The target is a DUF4440 domain-containing protein from Weeksellaceae. The site lies mostly on its beta strands, where aromatic, aliphatic and methionine side chains sit alongside polar and charged ones.

Target sequence: MGLLTTGHLAEGQTKKGINKQITQTMDLQTEKQAIEKVLMTYEDALNTSDVNKVLQVYGEDGMFMPTTLPTATGTEELKESYTSIFKMIQLTVKFTIEEIIVSGDVAFVRTSSKGTVLIHANGETGSEANREFFLLQKKNGEWKITRYMFNKSSK

The starting design, a 64-residue minibinder: NPSRAELFDAIVEAFKDDFDVQSLAEFVHFLRHLSEEDLEFIRSFGNSPEEKEEMIEKLRSLIR

Co-folded model of the target and the binder:
Amino acid sequence: MGLLTTGHLAEGQTKKGINKQITQTMDLQTEKQAIEKVLMTYEDALNTSDVNKVLQVYGEDGMFMPTTLPTATGTEELKESYTSIFKMIQLTVKFTIEEIIVSGDVAFVRTSSKGTVLIHANGETGSEANREFFLLQKKNGEWKITRYMFNKSSK
Amino acid sequence: NPSRAELFDAIVEAFKDDFDVQSLAEFVHFLRHLSEEDLEFIRSFGNSPEEKEEMIEKLRSLIR
């Protein structure tokens, strides 16, 4: 004999709760996937020295807070900073996403990275390991980096 | 869905002793617009463990 249909049960509240939880979980996964794509686009921009692609993933008010250079705020300062960096070095880095937290139209991402830095002036290559912190804001349906800072990993 | 306060707490946990208070303030400023007075006050703090704790509590109260 067949099972009772799920649509008949007095637990309509429970079915609504499950459907709401499933919908919220799918929405969150969609946001996390979109955020991950932004970070991978940024990684590719670094590895290809593509200033325009960097600017595409930053918001207009974005802030880049590198350890050894002045903080760059806004599109023109970001352009100057990354142009200068890519003139000095070739990056080859791989990000690992450690944590993504989404709160409405704002998200925090914590990453770690490993890679190499080739110094153009002398041809020397060093290895680097960093931890990175991103704040993103969703504007017009797109996630953009609004804050980015990093420091060296000790391990 | 975590709140902005929960997001702030996750950021603070990630920062711990890795960054100074001024860097934390600039990073989280986006979560809640801080007045120039609040930013100047935060910039006056040092980075001892006690000063960091005090400033973190101030930022938390402003973010909510």

The binder meets this site with its first two helices and nearby loops. Every structure and every effect on binding described here comes from computer prediction, and none is measured. Each design is made from the running best and compared with it, beginning with the starting design.

The binder's Phe19, in a loop, rests against the target's Phe133 and Met149. What does F19L do?

The predicted effect is negative, and the substitution is dropped. The binder can no longer be placed reliably on the target. Leucine is still hydrophobic, so the loop may depend on the size or flat shape of the ring.

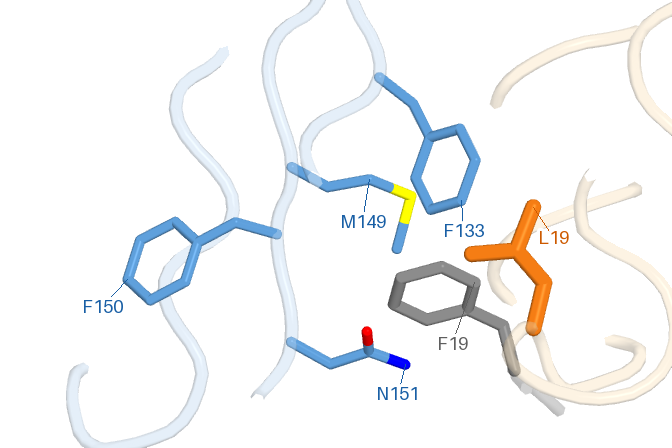
F19L near the target's Phe133 and Met149, with the old side chain in gray, the new one in orange and target residues in blue. Throughout, dashed lines are the polar contacts of just the one model drawn; the description keeps to bonds found in a majority of the models.

Next door, the binder's Asp18 forms a salt bridge with the target's Arg131 and a backbone hydrogen bond to its Asn151. How does D18Q fare?

This design ranks lower, so the starting design stays. Its position on the target is too uncertain to read contacts from. Glutamine is longer and uncharged, and losing the charge that pairs with Arg131 is a plausible cause.

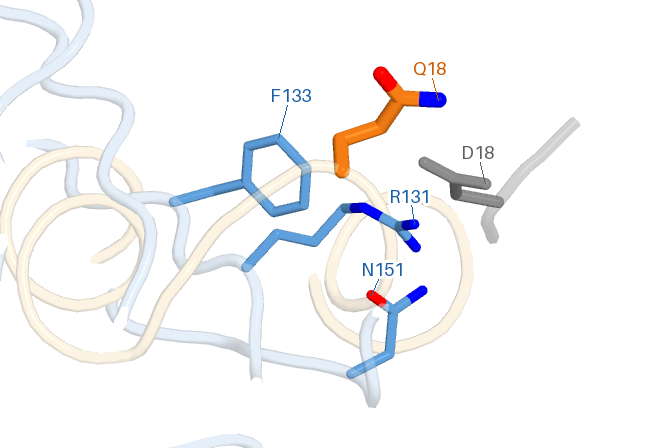
D18Q with the target's Arg131, Phe133 and Asn151.

Arg32 sits in a binder loop and makes no lasting contact with the target. What follows from R32P?

The design is predicted to bind far better and becomes the running best. Pro32 has no steady hold on the target either, though the binder's Arg4 gains a backbone hydrogen bond to the target's Ser103. Proline restricts the backbone, so it may favor a loop shape that seats the helices well, but the contacts alone do not explain so large a gain.

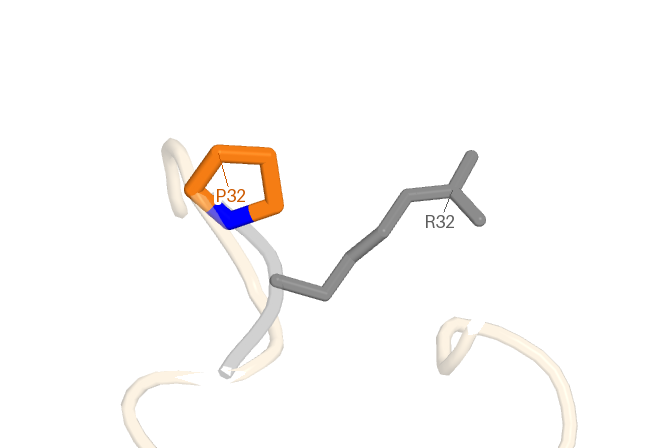
R32P, with no target residue close enough to be drawn.

In the binder's first helix, Phe15 lies against the target's Phe133 and Met149. What happens when F15Y adds a hydroxyl to the ring?

A weaker binder is expected, and Phe15 stays. Tyr15 keeps Met149 but loses Phe133, while the binder's Ile11 picks up the target's Leu135. A hydroxyl is costly to bury without a hydrogen-bond partner, which may make it a poor fit for this nonpolar patch.

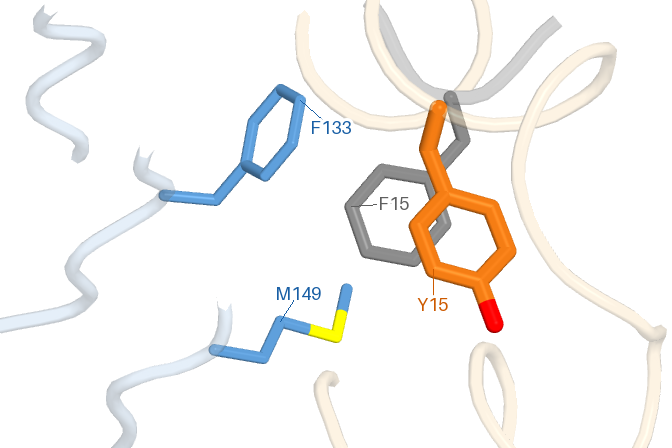
F15Y beside the target's Phe133 and Met149.

Neither Phe45 nor Arg64, both in loop regions of the binder, touches the target consistently. How does F45L+R64Q compare?

It ranks higher, and both substitutions join R32P in the running best. Neither new side chain engages the target, but the binder's Leu7 now reaches the target's Ala107. The benefit is presumably indirect, perhaps a small adjustment of the fold, and cannot be assigned to either substitution alone.

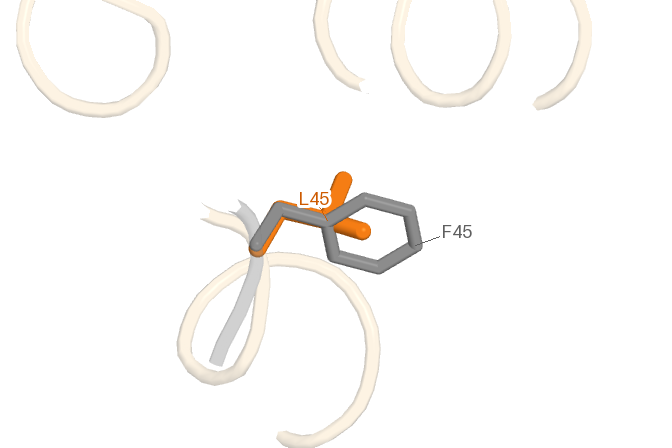
F45L, with no target residue near enough to appear.

Leu7, in the binder's first helix, nestles among the target's Ile101, Ser103, Val106, Ala107 and Phe108. What is the effect of L7F?

The design is predicted to bind far worse and is set aside. Phe7 keeps all those neighbors and adds the target's Leu135, but the binder's Pro2 stops packing against Ile101 and its Arg4 loses hydrogen bonds to Ser103. The larger ring seems to push the start of the binder out of place.

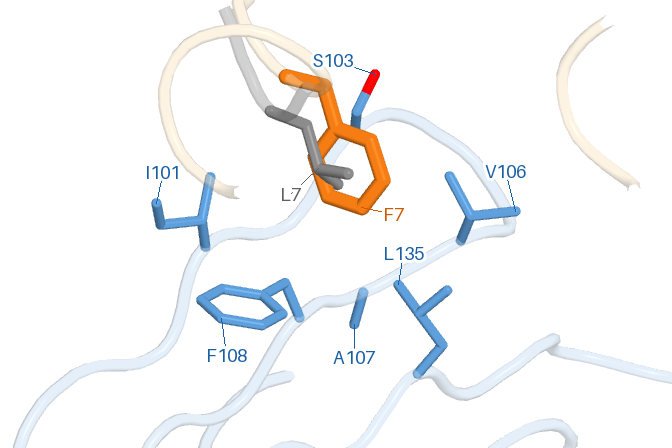
L7F among the target's Ile101, Ser103, Val106, Ala107, Phe108 and Leu135.

At the binder's N-terminus, Asn1 only grazes the target's Val102. What comes of N1V?

The predicted effect is strongly negative, so Asn1 is retained. Val1 brushes Val102 just as lightly, and the contacts offer no explanation for the drop.

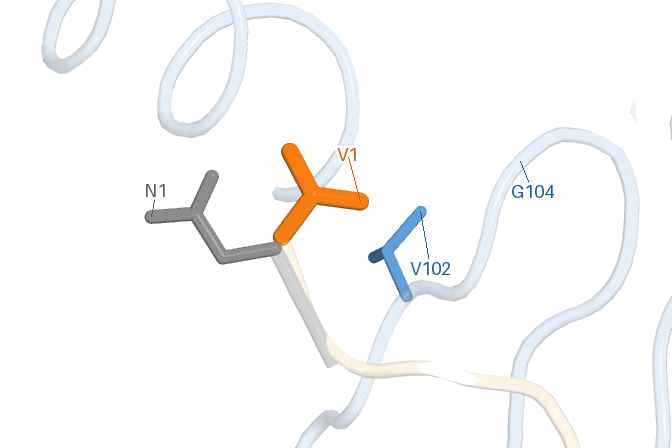
N1V near the target's Val102 and Gly104.

Glu26, in the binder's second helix, lies against the target's Met63 and Met65 and makes a backbone hydrogen bond to its Arg147. Where does E26A rank?

It ranks far lower and is not kept. No dependable binding arrangement emerges. Alanine could still make a backbone hydrogen bond, so the likelier losses are the glutamate's reach toward the methionines and its negative charge near Arg147.

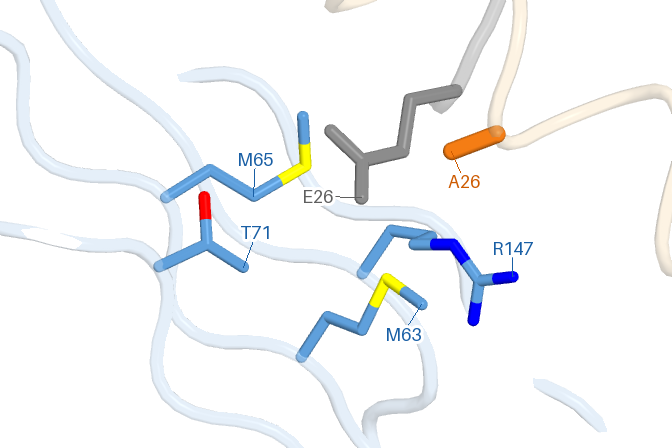
E26A with the target's Met63, Met65, Thr71 and Arg147.

The binder's Ile11 extends from the first helix onto the target's Phe108. What does I11Y bring?

This is expected to be a far weaker binder, and the running best stands. The prediction settles on no clear placement. Tyrosine may be too bulky, or too polar at its tip, for the space between helix and strands.

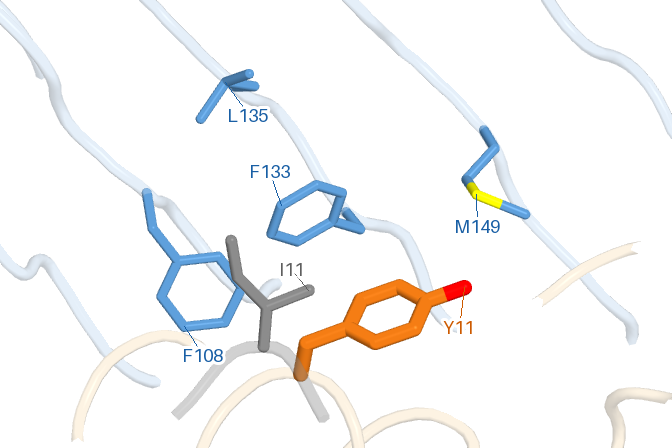
I11Y with the target's Phe108, Phe133, Leu135 and Met149.

I11L replaces the same isoleucine, resting on the target's Phe108, with its isomer. How does that fare?

It too is predicted to bind far worse, so Ile11 stays. Leu11 still touches Phe108, but the binder's Leu7 loses the target's Ser103 and Val106, and its Arg4 loses the backbone hydrogen bond to Ser103. Taken with the tyrosine result, this suggests that shape matters here: even moving a branch along the side chain may shift the helix.

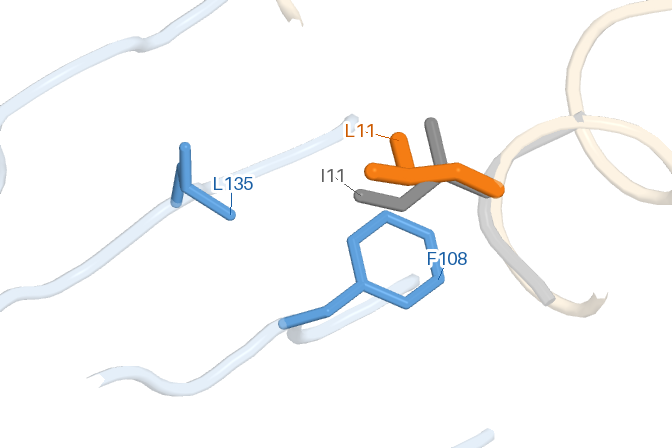
I11L beside the target's Phe108 and Leu135.

In the running best, Phe19 no longer has a steady target contact, while Phe27, in the second helix, touches the target's Phe108, Phe133, Phe134, Leu135, Arg147 and Met149. What does F19L+F27L do?

The predicted effect is large and negative, and the pair is discarded. There is no trustworthy model of the new contacts. Shrinking Phe27 could leave a gap in the middle of the interface, but this design alone cannot separate the two substitutions.

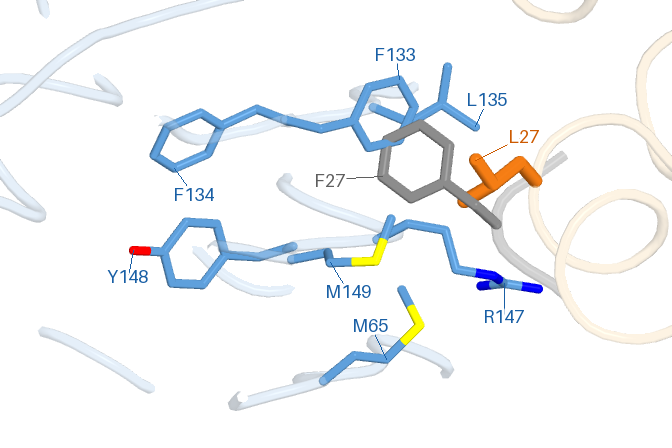
F27L among target residues including Phe133, Leu135, Arg147 and Met149.

The binder's Phe15 still contacts the target's Phe133 and Met149. How does F15Y behave with F45L+R64Q in place?

Again it ranks lower and is dropped. This time Tyr15 keeps both partners, so losing Phe133 cannot be the general explanation. An unfavorable setting for the hydroxyl would fit both results.

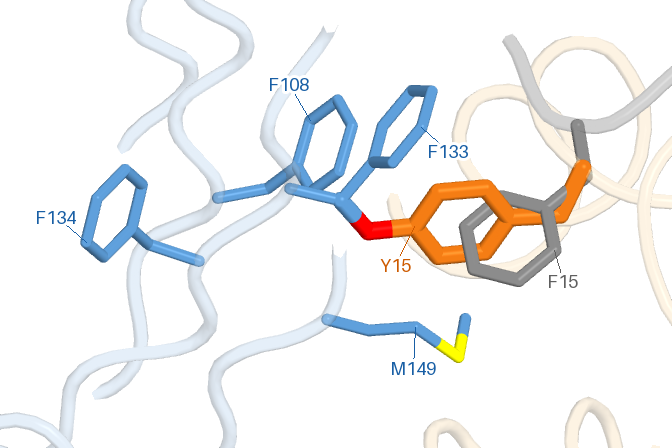
F15Y with the target's Phe108, Phe133, Phe134 and Met149.

With the binder's Phe19 lacking a regular partner on the target, what is the effect of F19L alone?

A far weaker binder is expected, and Phe19 remains. Leu19 actually gains a contact with the target's Met149, so the contacts do not account for the result. The ring may support the loop between the helices. This substitution is costly even without F27L, although only the pair leaves the binder's placement uncertain on this background.

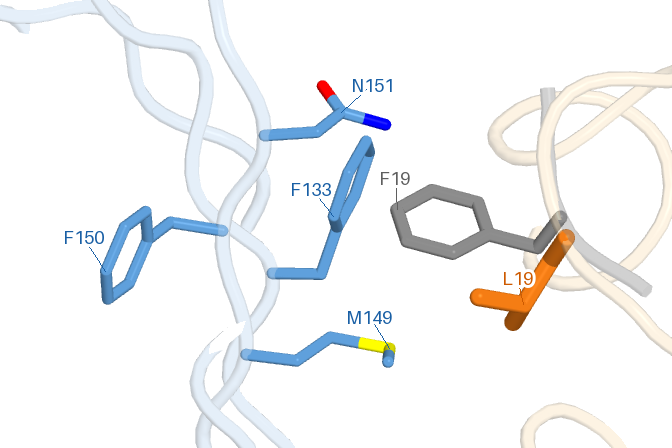
F19L near the target's Phe133, Met149, Phe150 and Asn151.

Phe30, in the loop after the binder's second helix, leans on the target's Val106, Leu135, Gln137 and Thr146. What follows from F30V?

The predicted effect is positive, and F30V enters the running best. Val30 only skims the target's Leu135, Gln137, Thr146 and Arg147. A large ring may be an awkward fit at this partly polar spot, and a smaller side chain may let the neighboring helix settle. More contact is not always an advantage.

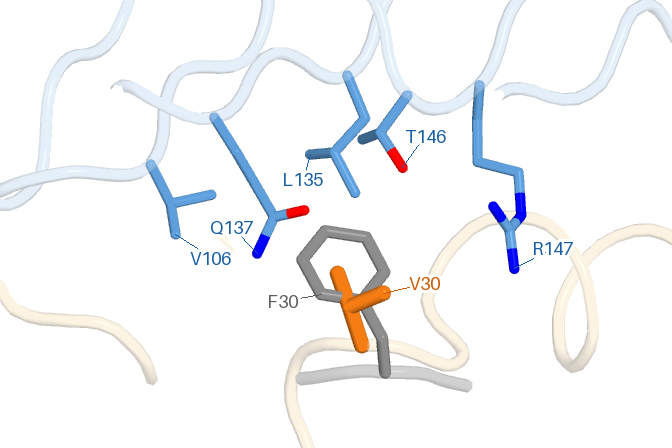
F30V with the target's Val106, Leu135, Gln137, Thr146 and Arg147.

The binder's Leu7 still sits among the target's Ile101, Ser103, Val106, Ala107 and Phe108. Where does L7F rank alongside Val30?

It ranks far lower, and Leu7 is kept. Phe7 again adds the target's Leu135, and the binder's His29 gains a hydrogen bond to the target's Arg147. However, the binder's Arg4 again loses hydrogen bonds to Ser103, and its Glu26 leaves the target's Met65. The repeated loss at Ser103 supports the idea that the ring crowds this end of the interface.

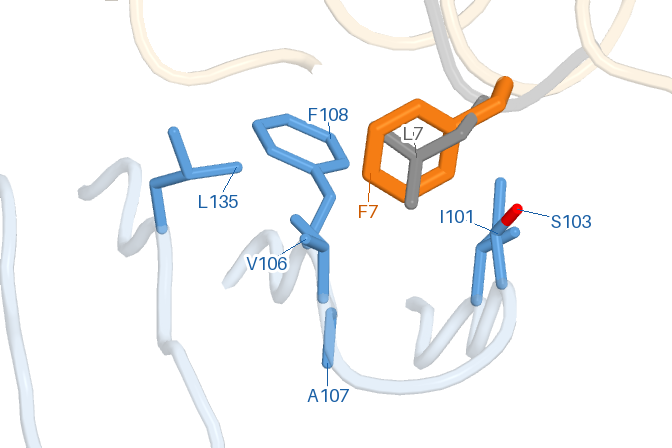
L7F and the target's Ile101, Ser103, Val106, Ala107, Phe108 and Leu135.

L7F+F27D changes that same leucine along with the binder's Phe27, whose target neighbors include Phe108, Phe133, Leu135, Arg147 and Met149. What is the result?

The pair is predicted to bind far worse and is not carried forward. The binder has no well-defined position on the target. L7F alone is already very costly but still yields a placed binder, so the added uncertainty points to Asp27. Burying a charge among hydrophobic side chains is probably unfavorable, even with Arg147 nearby.

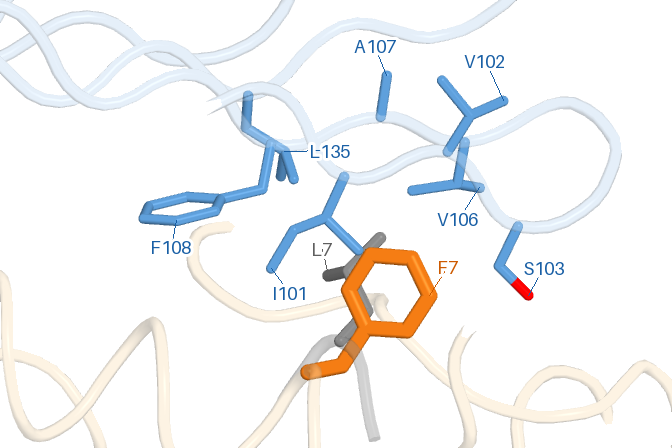
L7F, from L7F+F27D, with target residues including Ile101, Ser103, Val106 and Phe108.

Arg4, in the binder's first helix, hydrogen-bonds to the target's Ser103, forms a salt bridge with its Asp105 and rests on its Val106. What does R4K do?

The predicted effect is about neutral, and the running best keeps arginine. Lys4 preserves the salt bridge, the Val106 contact and the hydrogen bond from its own backbone to Ser103, losing only the one to the backbone of Ser103. A positive charge on a long side chain appears to be enough.

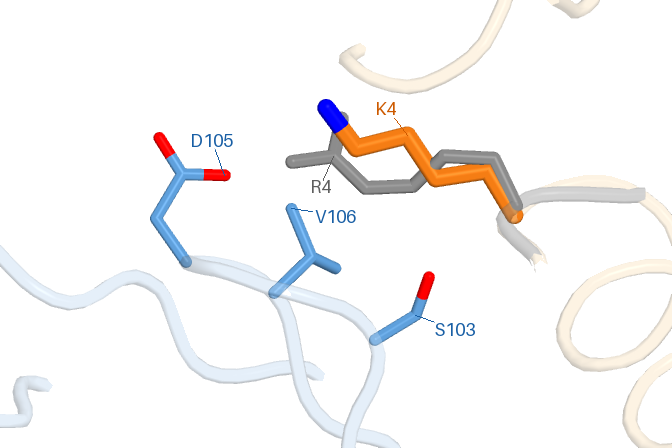
R4K with the target's Ser103, Asp105 and Val106.

The best design overall carries F30V+R32P+F45L+R64Q. It is predicted to bind far better than the starting design, and its interface is modelled with confidence.

Its sequence: NPSRAELFDAIVEAFKDDFDVQSLAEFVHVLPHLSEEDLEFIRSLGNSPEEKEEMIEKLRSLIQ

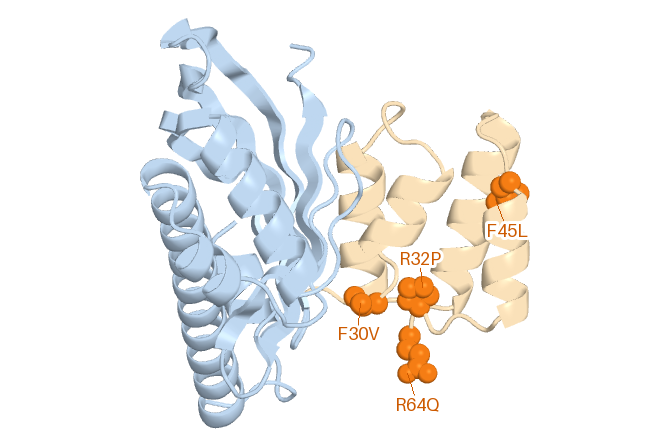
The whole final complex, with the target in pale blue, the binder in pale orange and the side chains that differ from the start as orange spheres.

The predictions favor a binder that lays closely fitted hydrophobic side chains across the target's strands. The binder's Phe27 covers the patch around the target's Phe108, Phe133, Leu135 and Met149, joined by Ile11, Ala14 and Phe15 from the first helix, while its Leu7 fits beside the target's Ile101 and Val106. Complementary charges surround this core: arginine or lysine at binder position 4 for the target's Asp105, aspartate at 18 for its Arg131, and glutamate at 26, which in the best design forms a salt bridge with its Arg147 and touches its Met63 and Met65. The binder's Pro2 and Arg4 add backbone hydrogen bonds to the target's Ser103.

Around that interface, the predictions favor valine over phenylalanine at binder position 30, proline at 32, Leu45 and Gln64 as a pair, and keeping Asn1 and Phe19, although none of these makes much direct contact. They disfavor a larger ring at 7, leucine or tyrosine at 11, a hydroxyl at 15, removal of the acidic side chains at 18 and 26, and probably a smaller or charged residue at 27, which is changed only in combination.